A phenylalanine set between two glycines marks this site on a VOC family protein from Pseudomonadota. Its loop and the neighbouring strands offer aromatic, methionine and leucine side chains, bordered by prolines and charged residues. The binder is a 121-residue nanobody, numbered sequentially along its chain rather than by an antibody scheme. All structures and effects on binding here are computed, not measured.

Target: MSKLDLATSGKPVTYVYVTDVDRGLAFYRDTLGLSVVEGSADPYGCFLDLPGGLLRLTKMGDHQPSPHPVLGFEVADIAGTVAGLRGRGVTMDMFEGFGQDADGVATMPDGMKLAFFKDADGNALTLSQPA

Starting nanobody: QVQLQESGGGLVQPGGSLRLSCAASGRSISGDPASWFRQAPGKEREFVATAIWFLGRIFYADSVQGRFTVSRDNAKNTVYLQMNSLKPEDTAVYYCAIHVMTPTRNTATYWGQGTQVTVSS

Predicted structure:
């Protein structure tokens, strides 16, 4: 069975709503280090490059963030990534009893590691390191 | 804002089974990670299991792996701990915890009041 072109060459686009594009860019471009796609700005937002895809930041003045994660990054060195985020002013989400170290990294029994944080509008983001 | 009530504890012989329930009120908990802990007299609270529903993963302490199972019923807003092949060392007060991932930076873990499980040797 031949594959659809989206499965072979499609470039995923993740859509994230923010209440203010400049504040969104301060987080996604300046804090996270994502590159803005040149020329992509419009009255409602812009695109940024993701590894293997695109992030679209779209202004929505009455946006209510989902309580579950909207964007996650699988990383090779979660401790290093969390240290970098904290050094750039990101507060990691802490849950009493979740087994997180002082930096906010939880290690699951199988060795998988997790961390949680939010953008400026409260959109939930995750990091994972496979076991 | 979230009230948790554990139930289903009791006295059981070694090798027996119990199902604990953690019923939530005040809000839906269907999207939030859920954990079970236990505390035996004179000991520190011990991790039992964590379900991270959005990953499709449930993690267990080594001491209960293969014997305990976490599940849920979203229509009843309830999380369960099925405990099989119970041993005297499983004797403890069992607590559920819900890790509420709010849309603001205020995150909170809500705890139930606990339910006693006693496995007599």
């Amino acid at each position: 069975m031949s594959k659809l072109d989206l499965a072979t060459s499609g470039k995923p686009v993740t859509y994230v709503y923010v209440t203010d594009v400049d504040r969104g860019l301060a987080f996604y471009r300046d804090t996270l280090g994502l590159s803005v796609v040149e020329g992509s700005a419009d009255p409602y937002g812009c695109f940024l490059d993701l590894p293997g895809g695109l992030l679209r930041l779209t202004k929505m003045g009455d946006h209510q963030p989902s309580p579950h994660p909207v964007l996650g990054f699988e990383v090779a060195d979660i401790a290093g990534t969390v240290a970098g985020l904290r050094g750039r002013g990101v507060t990691m989400d802490m849950f009493e009893g979740f087994g997180q170290d002082a930096d906010g990294v939880a290690t699951m029994p199988d060795g998988m590691k997790l961390a949680f944080f939010k953008d400026a509008d409260g959109n939930a983001l995750t990091l994972s390191q496979p076991a | 804002q979230v009230q948790l009530q554990e139930s289903g504890g009791g006295l059981v012989q070694p090798g027996g089974s119990l199902r604990l329930s953690c019923a939530a009120s005040g809000r839906s908990i269907s999207g939030d990670p859920a954990s079970w802990f236990r505390q035996a007299p004179g000991k520190e609270r011990e991790f039992v299991a964590t379900a991270i529903w959005f990953l499709g993963r449930i993690f267990y302490a080594d001491s209960v792996q293969g014997r305990f199972t976490v599940s849920r019923d979203n229509a009843k807003n309830t999380v369960y701990l099925q405990m099989n092949s119970l041993k005297p060392e499983d004797t403890a007060v069992y607590y559920c915890a819900i890790h509420v991932m709010t849309p603001t930076r205020n995150t909170a873990t809500y705890w139930g009041q606990g339910t006693q499980v006693t496995v007599s040797s």

At the start, the nanobody's CDR2 covers target Phe98, the strand residues Met108, Met112, Leu114 and Phe116, and the loop at Asp110. CDR3 runs past target Phe95 and Lys118, while the framework meets target Glu96, Gly97 and Pro109. Each step makes one or more swaps in the nanobody and is compared with the working design, the best so far.

The first step is Phe54→Met + Phe59→Asp + Met101→Thr + Arg105→Lys. In CDR2, Phe54 rests on target Pro69, Phe116 and Thr126, and Phe59 on target Met108, Pro109 and Asp110. In CDR3, Met101 lies against target Pro69, Phe95 and Phe116, and Arg105 hydrogen-bonds to the target backbone at Thr91 and Lys118. Per the model, binding moves sharply downward, and the variant cannot be placed reliably. Removing so much nonpolar surface while bringing an acid near target Asp110 is a plausible cause.

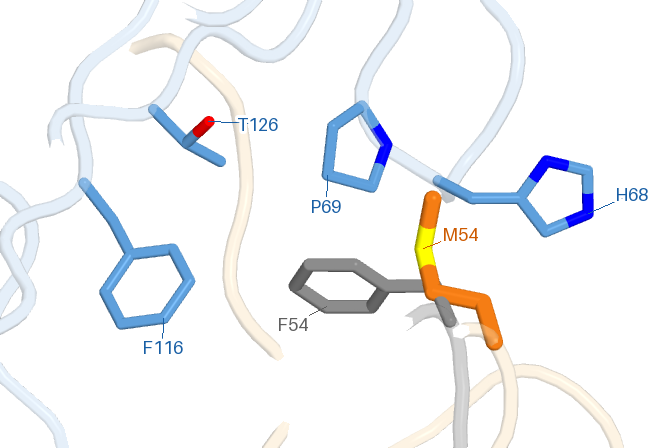
Phe54→Met, overlaid on the earlier pose, with the old side chain gray, the new one orange and target His68, Pro69, Phe116 and Thr126 blue. Dashes in these pictures mark polar contacts in a single prediction; only those that persist from model to model count as bonds in the text.

Met101→Phe puts a ring in CDR3 where methionine meets target Pro69, Phe95 and Phe116. This may leave the binder about equally potent, by the prediction, and the working design stays. The ring keeps the same partners, so this hydrophobic patch seems to accept either shape. Nanobody Arg105 loses its bond to target Thr91 at no evident cost.

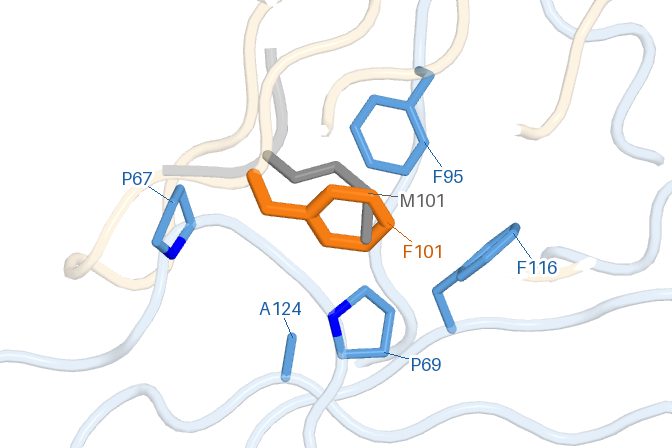
Met101→Phe among target Pro67, Pro69, Phe95, Phe116 and Ala124.

Next comes Ile52→Val + His99→Phe + Thr107→Trp. Ile52 in CDR2 touches target Phe98. In CDR3, His99 touches target Phe95 and Phe98, while Thr107 lies against target Asp93 and Phe95 and hydrogen-bonds to the backbone of Met94. Predicted binding worsens. Val52 trades target Phe98 for Leu114, Phe99 adds target Gly97, and Trp107 reaches target Phe116 but gives up the hydrogen bond. The added bulk may not repay the lost contacts, though no swap is isolated.

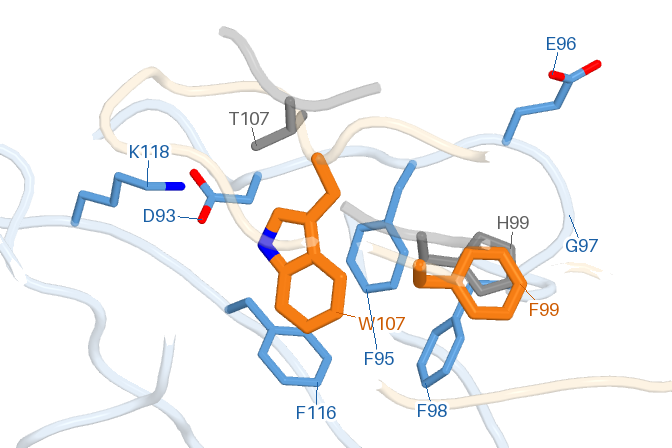
Thr107→Trp and His99→Phe beside target Asp93, Phe95, Phe98 and Phe116.

Ile52→Pro changes only the CDR2 residue that leans on target Phe98. Against the working design, the computed advantage goes heavily to the working design, and no dependable pose emerges. Proline lacks a backbone NH and restricts the chain, so it probably distorts the start of CDR2.

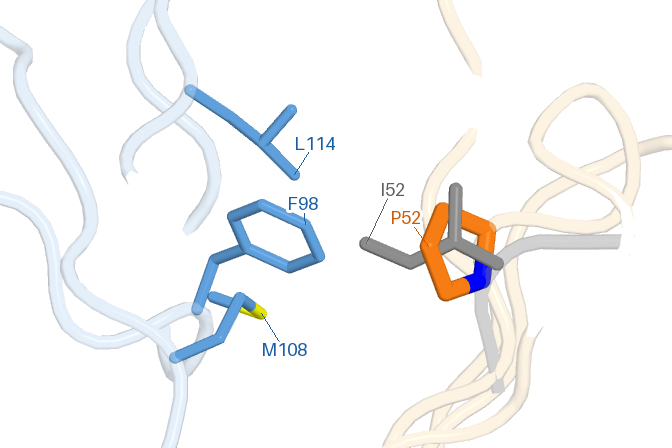
Ile52→Pro near target Phe98, Met108 and Leu114.

Leu55→Phe enlarges the CDR2 side chain over target Met112 and Leu114. The variant shows essentially unchanged binding in the model and is not carried forward. The ring keeps target Met112 and exchanges Leu114 for Ser128, which suggests some freedom in hydrophobic shape here.

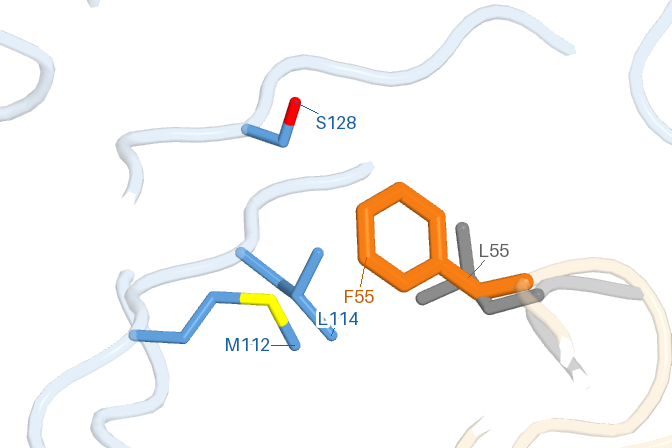
Leu55→Phe with target Met112, Leu114 and Ser128.

Leu55→Ile + Phe59→Tyr + Thr107→Trp alters the CDR2 contacts with target Met112 and Leu114 and with target Met108 through Asp110, along with the CDR3 contact at target Asp93 through Phe95. As a result, predicted affinity decreases steeply. The complex is too uncertain to read, so contacts offer no explanation. Trp107 has now appeared in two weaker variants, both with other swaps.

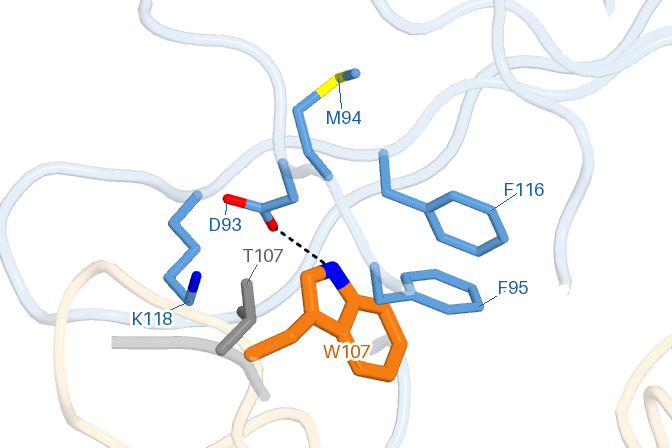
Thr107→Trp near target Asp93, Met94, Phe95, Phe116 and Lys118.

Phe54→Gln + Arg57→Gln + Phe59→Leu is confined to CDR2. It replaces the ring on target Pro69, Phe116 and Thr126, the salt bridge to target Asp110, and the ring along target Met108 through Asp110. Modelled binding moves downward. Gln54 only grazes target His68 and Pro69, Gln57 touches target Met108 and makes a neutral hydrogen bond to Asp110, and Leu59 retains just target Met108. Several CDR3 contacts also go. New contacts along target Glu96 through Phe98 apparently cannot make up for the rings and the charge pair.

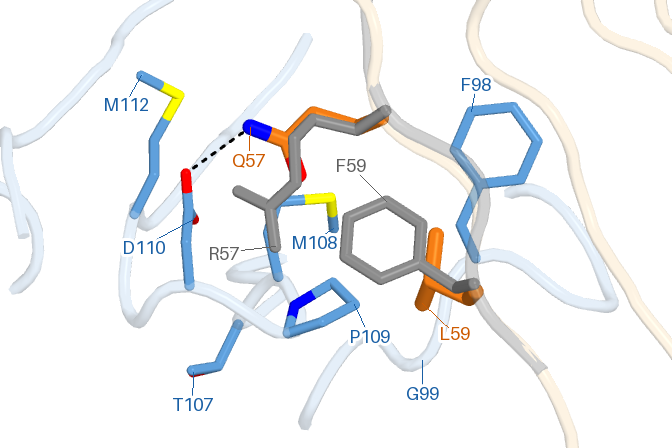
Phe59→Leu and Arg57→Gln by target Met108, Pro109 and Asp110, with the old binder overlaid on the new pose.

Arg57→Lys + Phe59→His + Thr107→Asp changes both CDR2 residues that meet target Asp110, plus the CDR3 threonine beside target Asp93 and Phe95. The prediction is a less potent binder. Lys57 keeps its charge but lies against target Met112 without the salt bridge, and His59 also loses target Asp110. Asp107 pairs with target Lys118 but sits close to target Asp93, where repulsion may offset the gain.

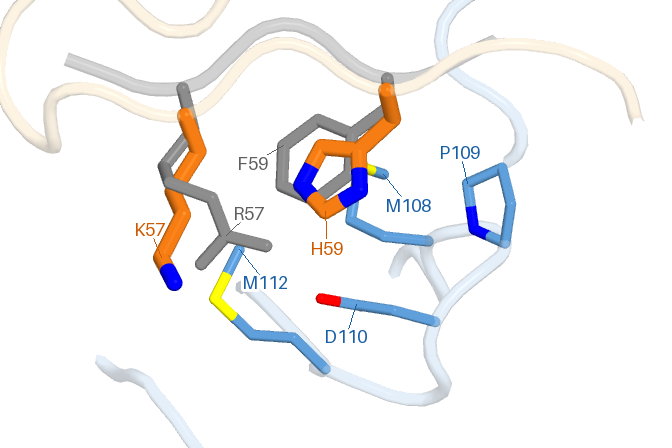
Phe59→His and Arg57→Lys with target Met108, Pro109, Asp110 and Met112.

Thr102→Gly + Thr104→Ser + Asn106→Pro reworks the middle of CDR3. Thr102 brushes target Lys118, Thr104 makes a backbone hydrogen bond with it, and Asn106 has no consistent partner. Computed binding improves, and this becomes the working design. The bond to target Lys118 passes to Gly102, Ser104 keeps only a light touch, and Pro106 stays clear of the target. Since contacts are not enriched, a more favourable loop shape is a possible explanation.

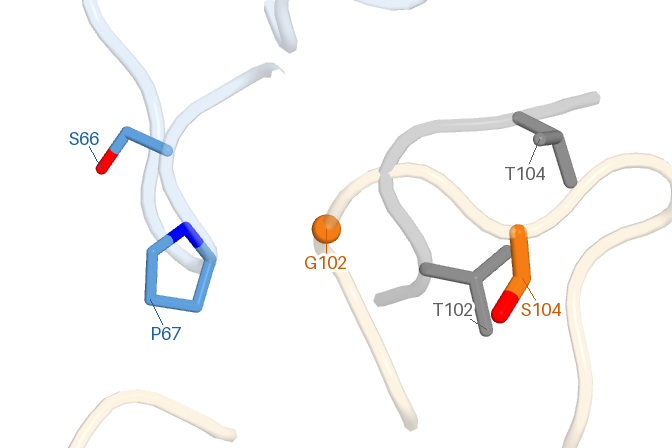
Thr102→Gly and Thr104→Ser near target Ser66 and Pro67.

Ala108→Gly removes a CDR3 methyl group from a residue that just brushes target Phe95. The modelled comparison is about a tie, so the working design stands. Gly108 lightly touches target Met94 and Phe95. Nanobody Thr107 switches its hydrogen bond from target Met94 to Lys118, Gly102 loses its own, and nanobody Pro33 and Pro103 reach target Phe98 and Pro67 respectively. These gains and losses seem to cancel.

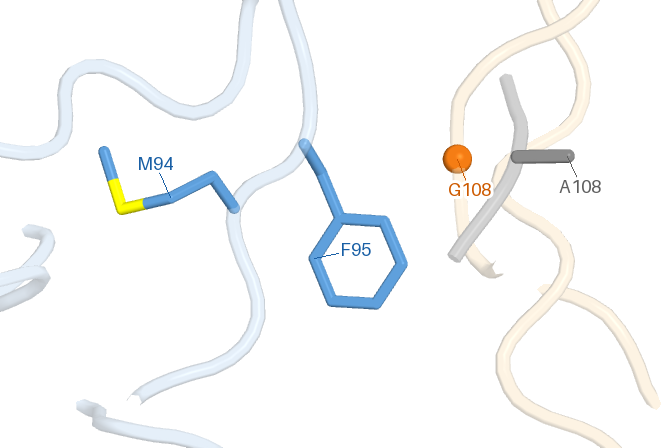
Ala108→Gly beside target Met94 and Phe95.

Arg105→Thr shortens a CDR3 residue that now lies against target Lys118 and no longer bonds to target Thr91. The variant shows improved predicted binding and is adopted. Thr105 has no lasting contact with the target, while nanobody Thr107 bonds to target Lys118 instead of Met94 and Gly102 loses its bond. Taking a positive charge away from the lysine may relieve repulsion.

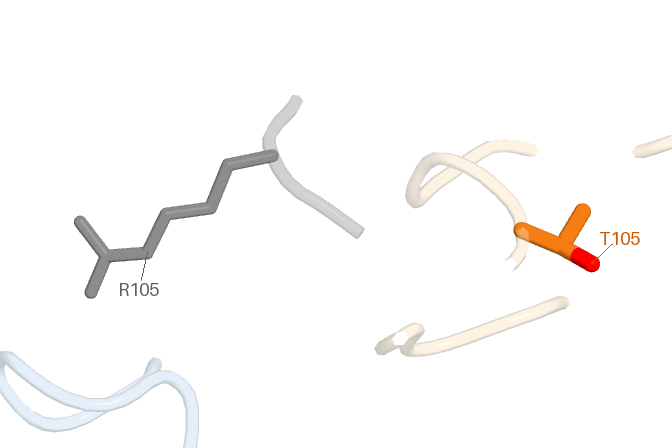
Arg105→Thr, with the old binder overlaid on the new pose and no target residue close enough to draw.

Thr50→Val + Phe54→Leu + Leu55→Met returns to CDR2. Thr50 now grazes target Phe98, Phe54 covers target Pro69, Phe116 and Thr126, and Leu55 touches target Leu114. Expected affinity decreases greatly. Val50 remains marginal and Met55 spans target Met112 and Leu114, but Leu54 holds only target Pro69. Nanobody Met101 also loses a backbone hydrogen bond it had formed with target Lys118. The missing ring is a likely contributor, despite some new contacts nearby.

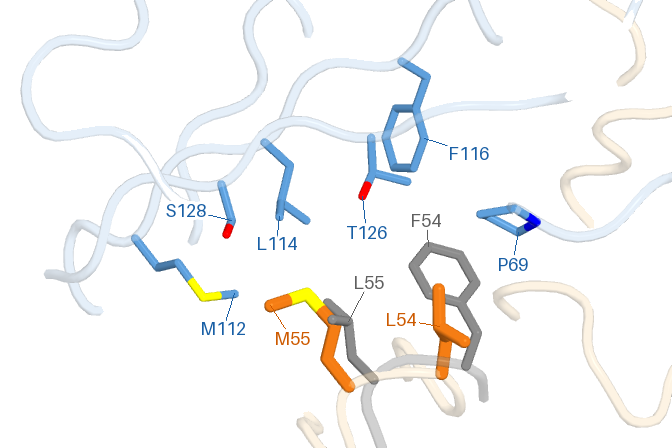
Leu55→Met and Phe54→Leu with target Pro69, Met112, Leu114, Phe116 and Thr126.

Pro33→Ile + Ala34→Met + Leu55→Met + Ala108→Gly involves all the CDRs. Pro33 and Ala34 in CDR1 have no regular contact with the target, Leu55 touches target Leu114, and Ala108 skims target Phe95. Per the model, binding moves upward, and all four swaps enter the working design. Ile33 nestles against target Phe98 and Phe116, which nanobody Ile52 and Phe54 respectively relinquish. Met55 adds target Met112, Met34 makes no contact and Gly108 stays peripheral. Nanobody Phe59 and Met101 gain target Met112 and Ala124 respectively. Fuller hydrophobic coverage probably helps, though the credit belongs to the set.

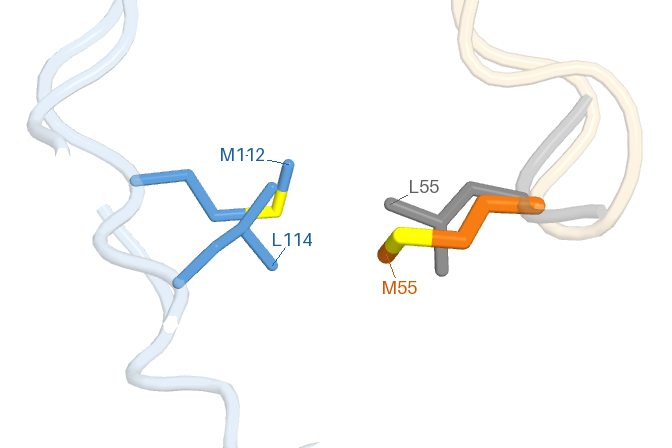
Leu55→Met against target Met112 and Leu114.

Ser28→Thr + His99→Ile + Thr107→Gly + Gly108→Ala follows. Ser28 in CDR1 is away from the target, His99 meets target Phe95 and Phe98, Thr107 lies on target Asp93 and Phe95 and bonds to Lys118, and Gly108 skims target Met94 and Phe95. The swaps may render the binder far less potent, the model suggests. Ile99 keeps both aromatic partners, and Thr28 and Ala108 touch nothing consistently. Gly107 loses the hydrogen bond and most of its packing, which may loosen CDR3, as nanobody Met101 and Pro103 also shed contacts.

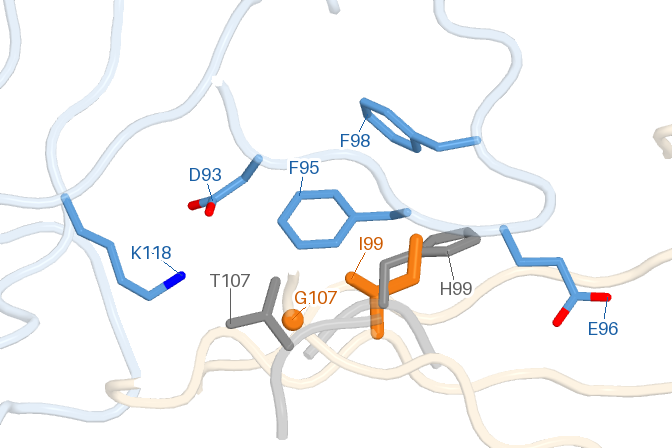
Thr107→Gly and His99→Ile near target Asp93, Phe95, Phe98 and Lys118.

Gly31→Leu + Arg57→Lys + Gly108→Tyr replaces a CDR1 glycine close to target Pro67 and His68, the arginine paired with target Asp110, and the CDR3 glycine by target Met94 and Phe95. Predicted binding worsens considerably. Leu31 settles against target Pro67 and His68, but nanobody Pro103 loses target Pro67, and Tyr108 hardly reaches target Phe95. Lys57 again misses the salt bridge, suggesting that arginine's reach and shape matter as well as its charge.

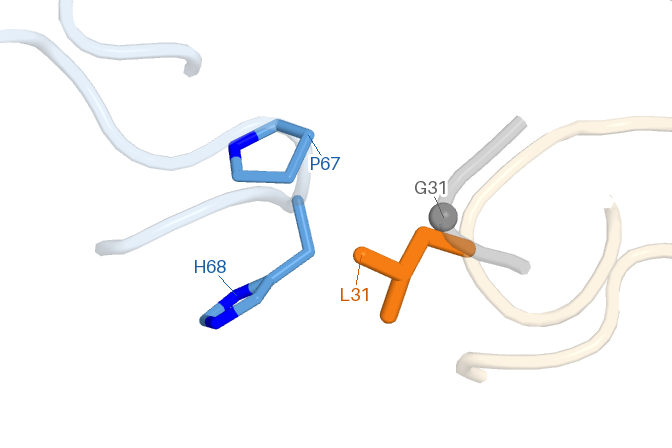
Gly31→Leu beside target Pro67 and His68.

Phe54→Gln + Arg57→His + Pro103→Glu changes the ring on target Pro69 and Thr126, the salt bridge to target Asp110, and the CDR3 proline against target Pro65 and Pro67. The computed advantage lies with the working design by a wide margin. Gln54 keeps only target Pro69, His57 turns to target Met112, and Glu103 leaves the prolines for a faint contact with target Asp93 and Lys118. Nanobody Met55 and Met101 lose contacts too. Polar residues seem poor substitutes on the proline-rich edge, but the lost salt bridge could matter as much.

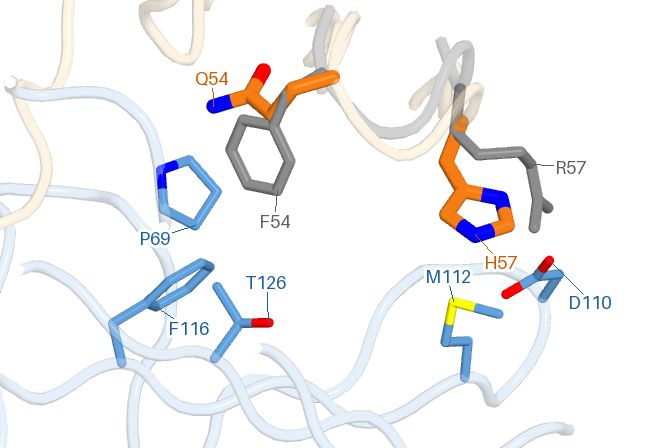
Phe54→Gln and Arg57→His with target Pro69, Asp110, Met112, Phe116 and Thr126.

Met101→Trp enlarges the CDR3 residue that sits among target Pro69, Phe95, Phe116 and Ala124 and makes a backbone hydrogen bond with Lys118. The variant shows reduced binding in the model. Trp101 keeps those neighbours but presses against target Lys118 without the bond, and nanobody Pro103 loses target Pro67. Phenylalanine was tolerated in an earlier design, so tryptophan may exceed the available room.

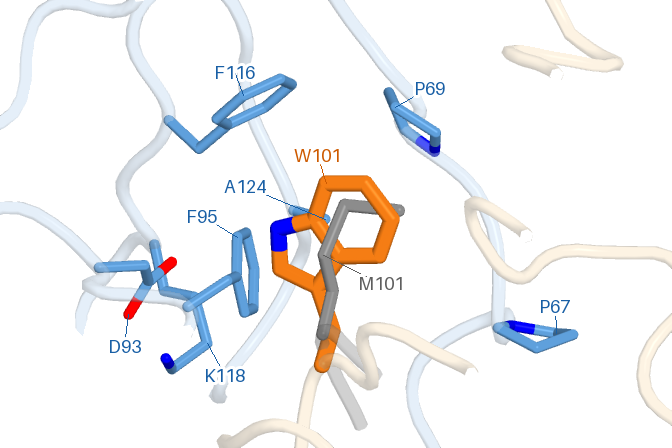
Met101→Trp among target Pro69, Phe95, Phe116, Lys118 and Ala124.

Phe54→Lys + Val100→Tyr + Thr109→Ile replaces the ring on target Pro69 and Thr126, a CDR3 valine that grazes target Phe95, and the CDR3 threonine bonded to the backbone of target Glu96. Predicted affinity decreases drastically, with no trustworthy pose. A charge on a largely nonpolar patch and the loss of the threonine hydroxyl could both contribute.

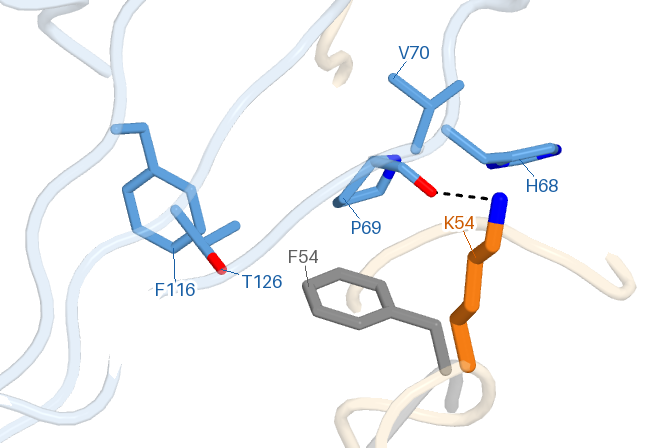
Phe54→Lys near target His68, Pro69, Val70, Phe116 and Thr126.

The best design overall carries Pro33→Ile + Ala34→Met + Leu55→Met + Thr102→Gly + Thr104→Ser + Arg105→Thr + Asn106→Pro + Ala108→Gly. It is predicted to bind far better than the starting nanobody, with a confidently modelled interface.

Final nanobody: QVQLQESGGGLVQPGGSLRLSCAASGRSISGDIMSWFRQAPGKEREFVATAIWFMGRIFYADSVQGRFTVSRDNAKNTVYLQMNSLKPEDTAVYYCAIHVMGPSTPTGTYWGQGTQVTVSS

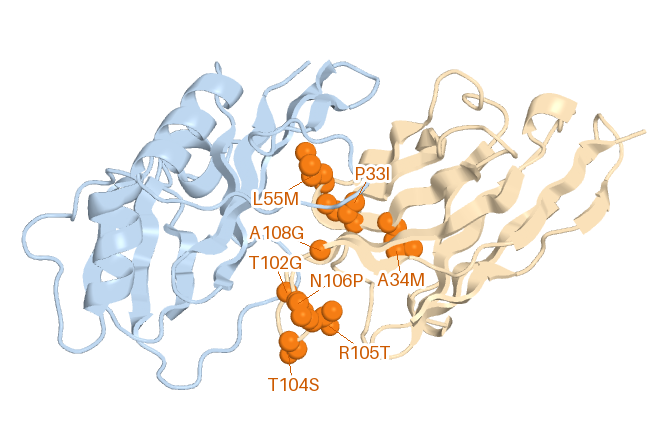
The final complex, with the target pale blue, the binder pale orange and side chains that differ from the start as orange spheres.

For this target, the predictions favor broad hydrophobic coverage of Phe95, Phe98, Phe116, Met112 and Leu114, supplied by nanobody Ile33, Met55, His99 and Met101. Positions 55 and 101 also accept phenylalanine. They favor keeping nanobody Phe54 on target Pro69 and Thr126, Phe59 along target Met108 through Asp110, and Arg57 paired with target Asp110. Every variant that changes one of these three fares worse, although always with other swaps present.

Around this core, the favored design has nanobody Pro103 against the target's prolines, small hydrogen-bonding threonines at 107 and 109 for target Lys118 and Glu96, and framework Phe37, Phe47 and Trp111 on target Gly97, Pro109 and Glu96 respectively. The clearest things to avoid in the nanobody, each shown by a single swap, are proline at 52, tryptophan at 101 and, in the reworked CDR3, arginine at 105 beside target Lys118.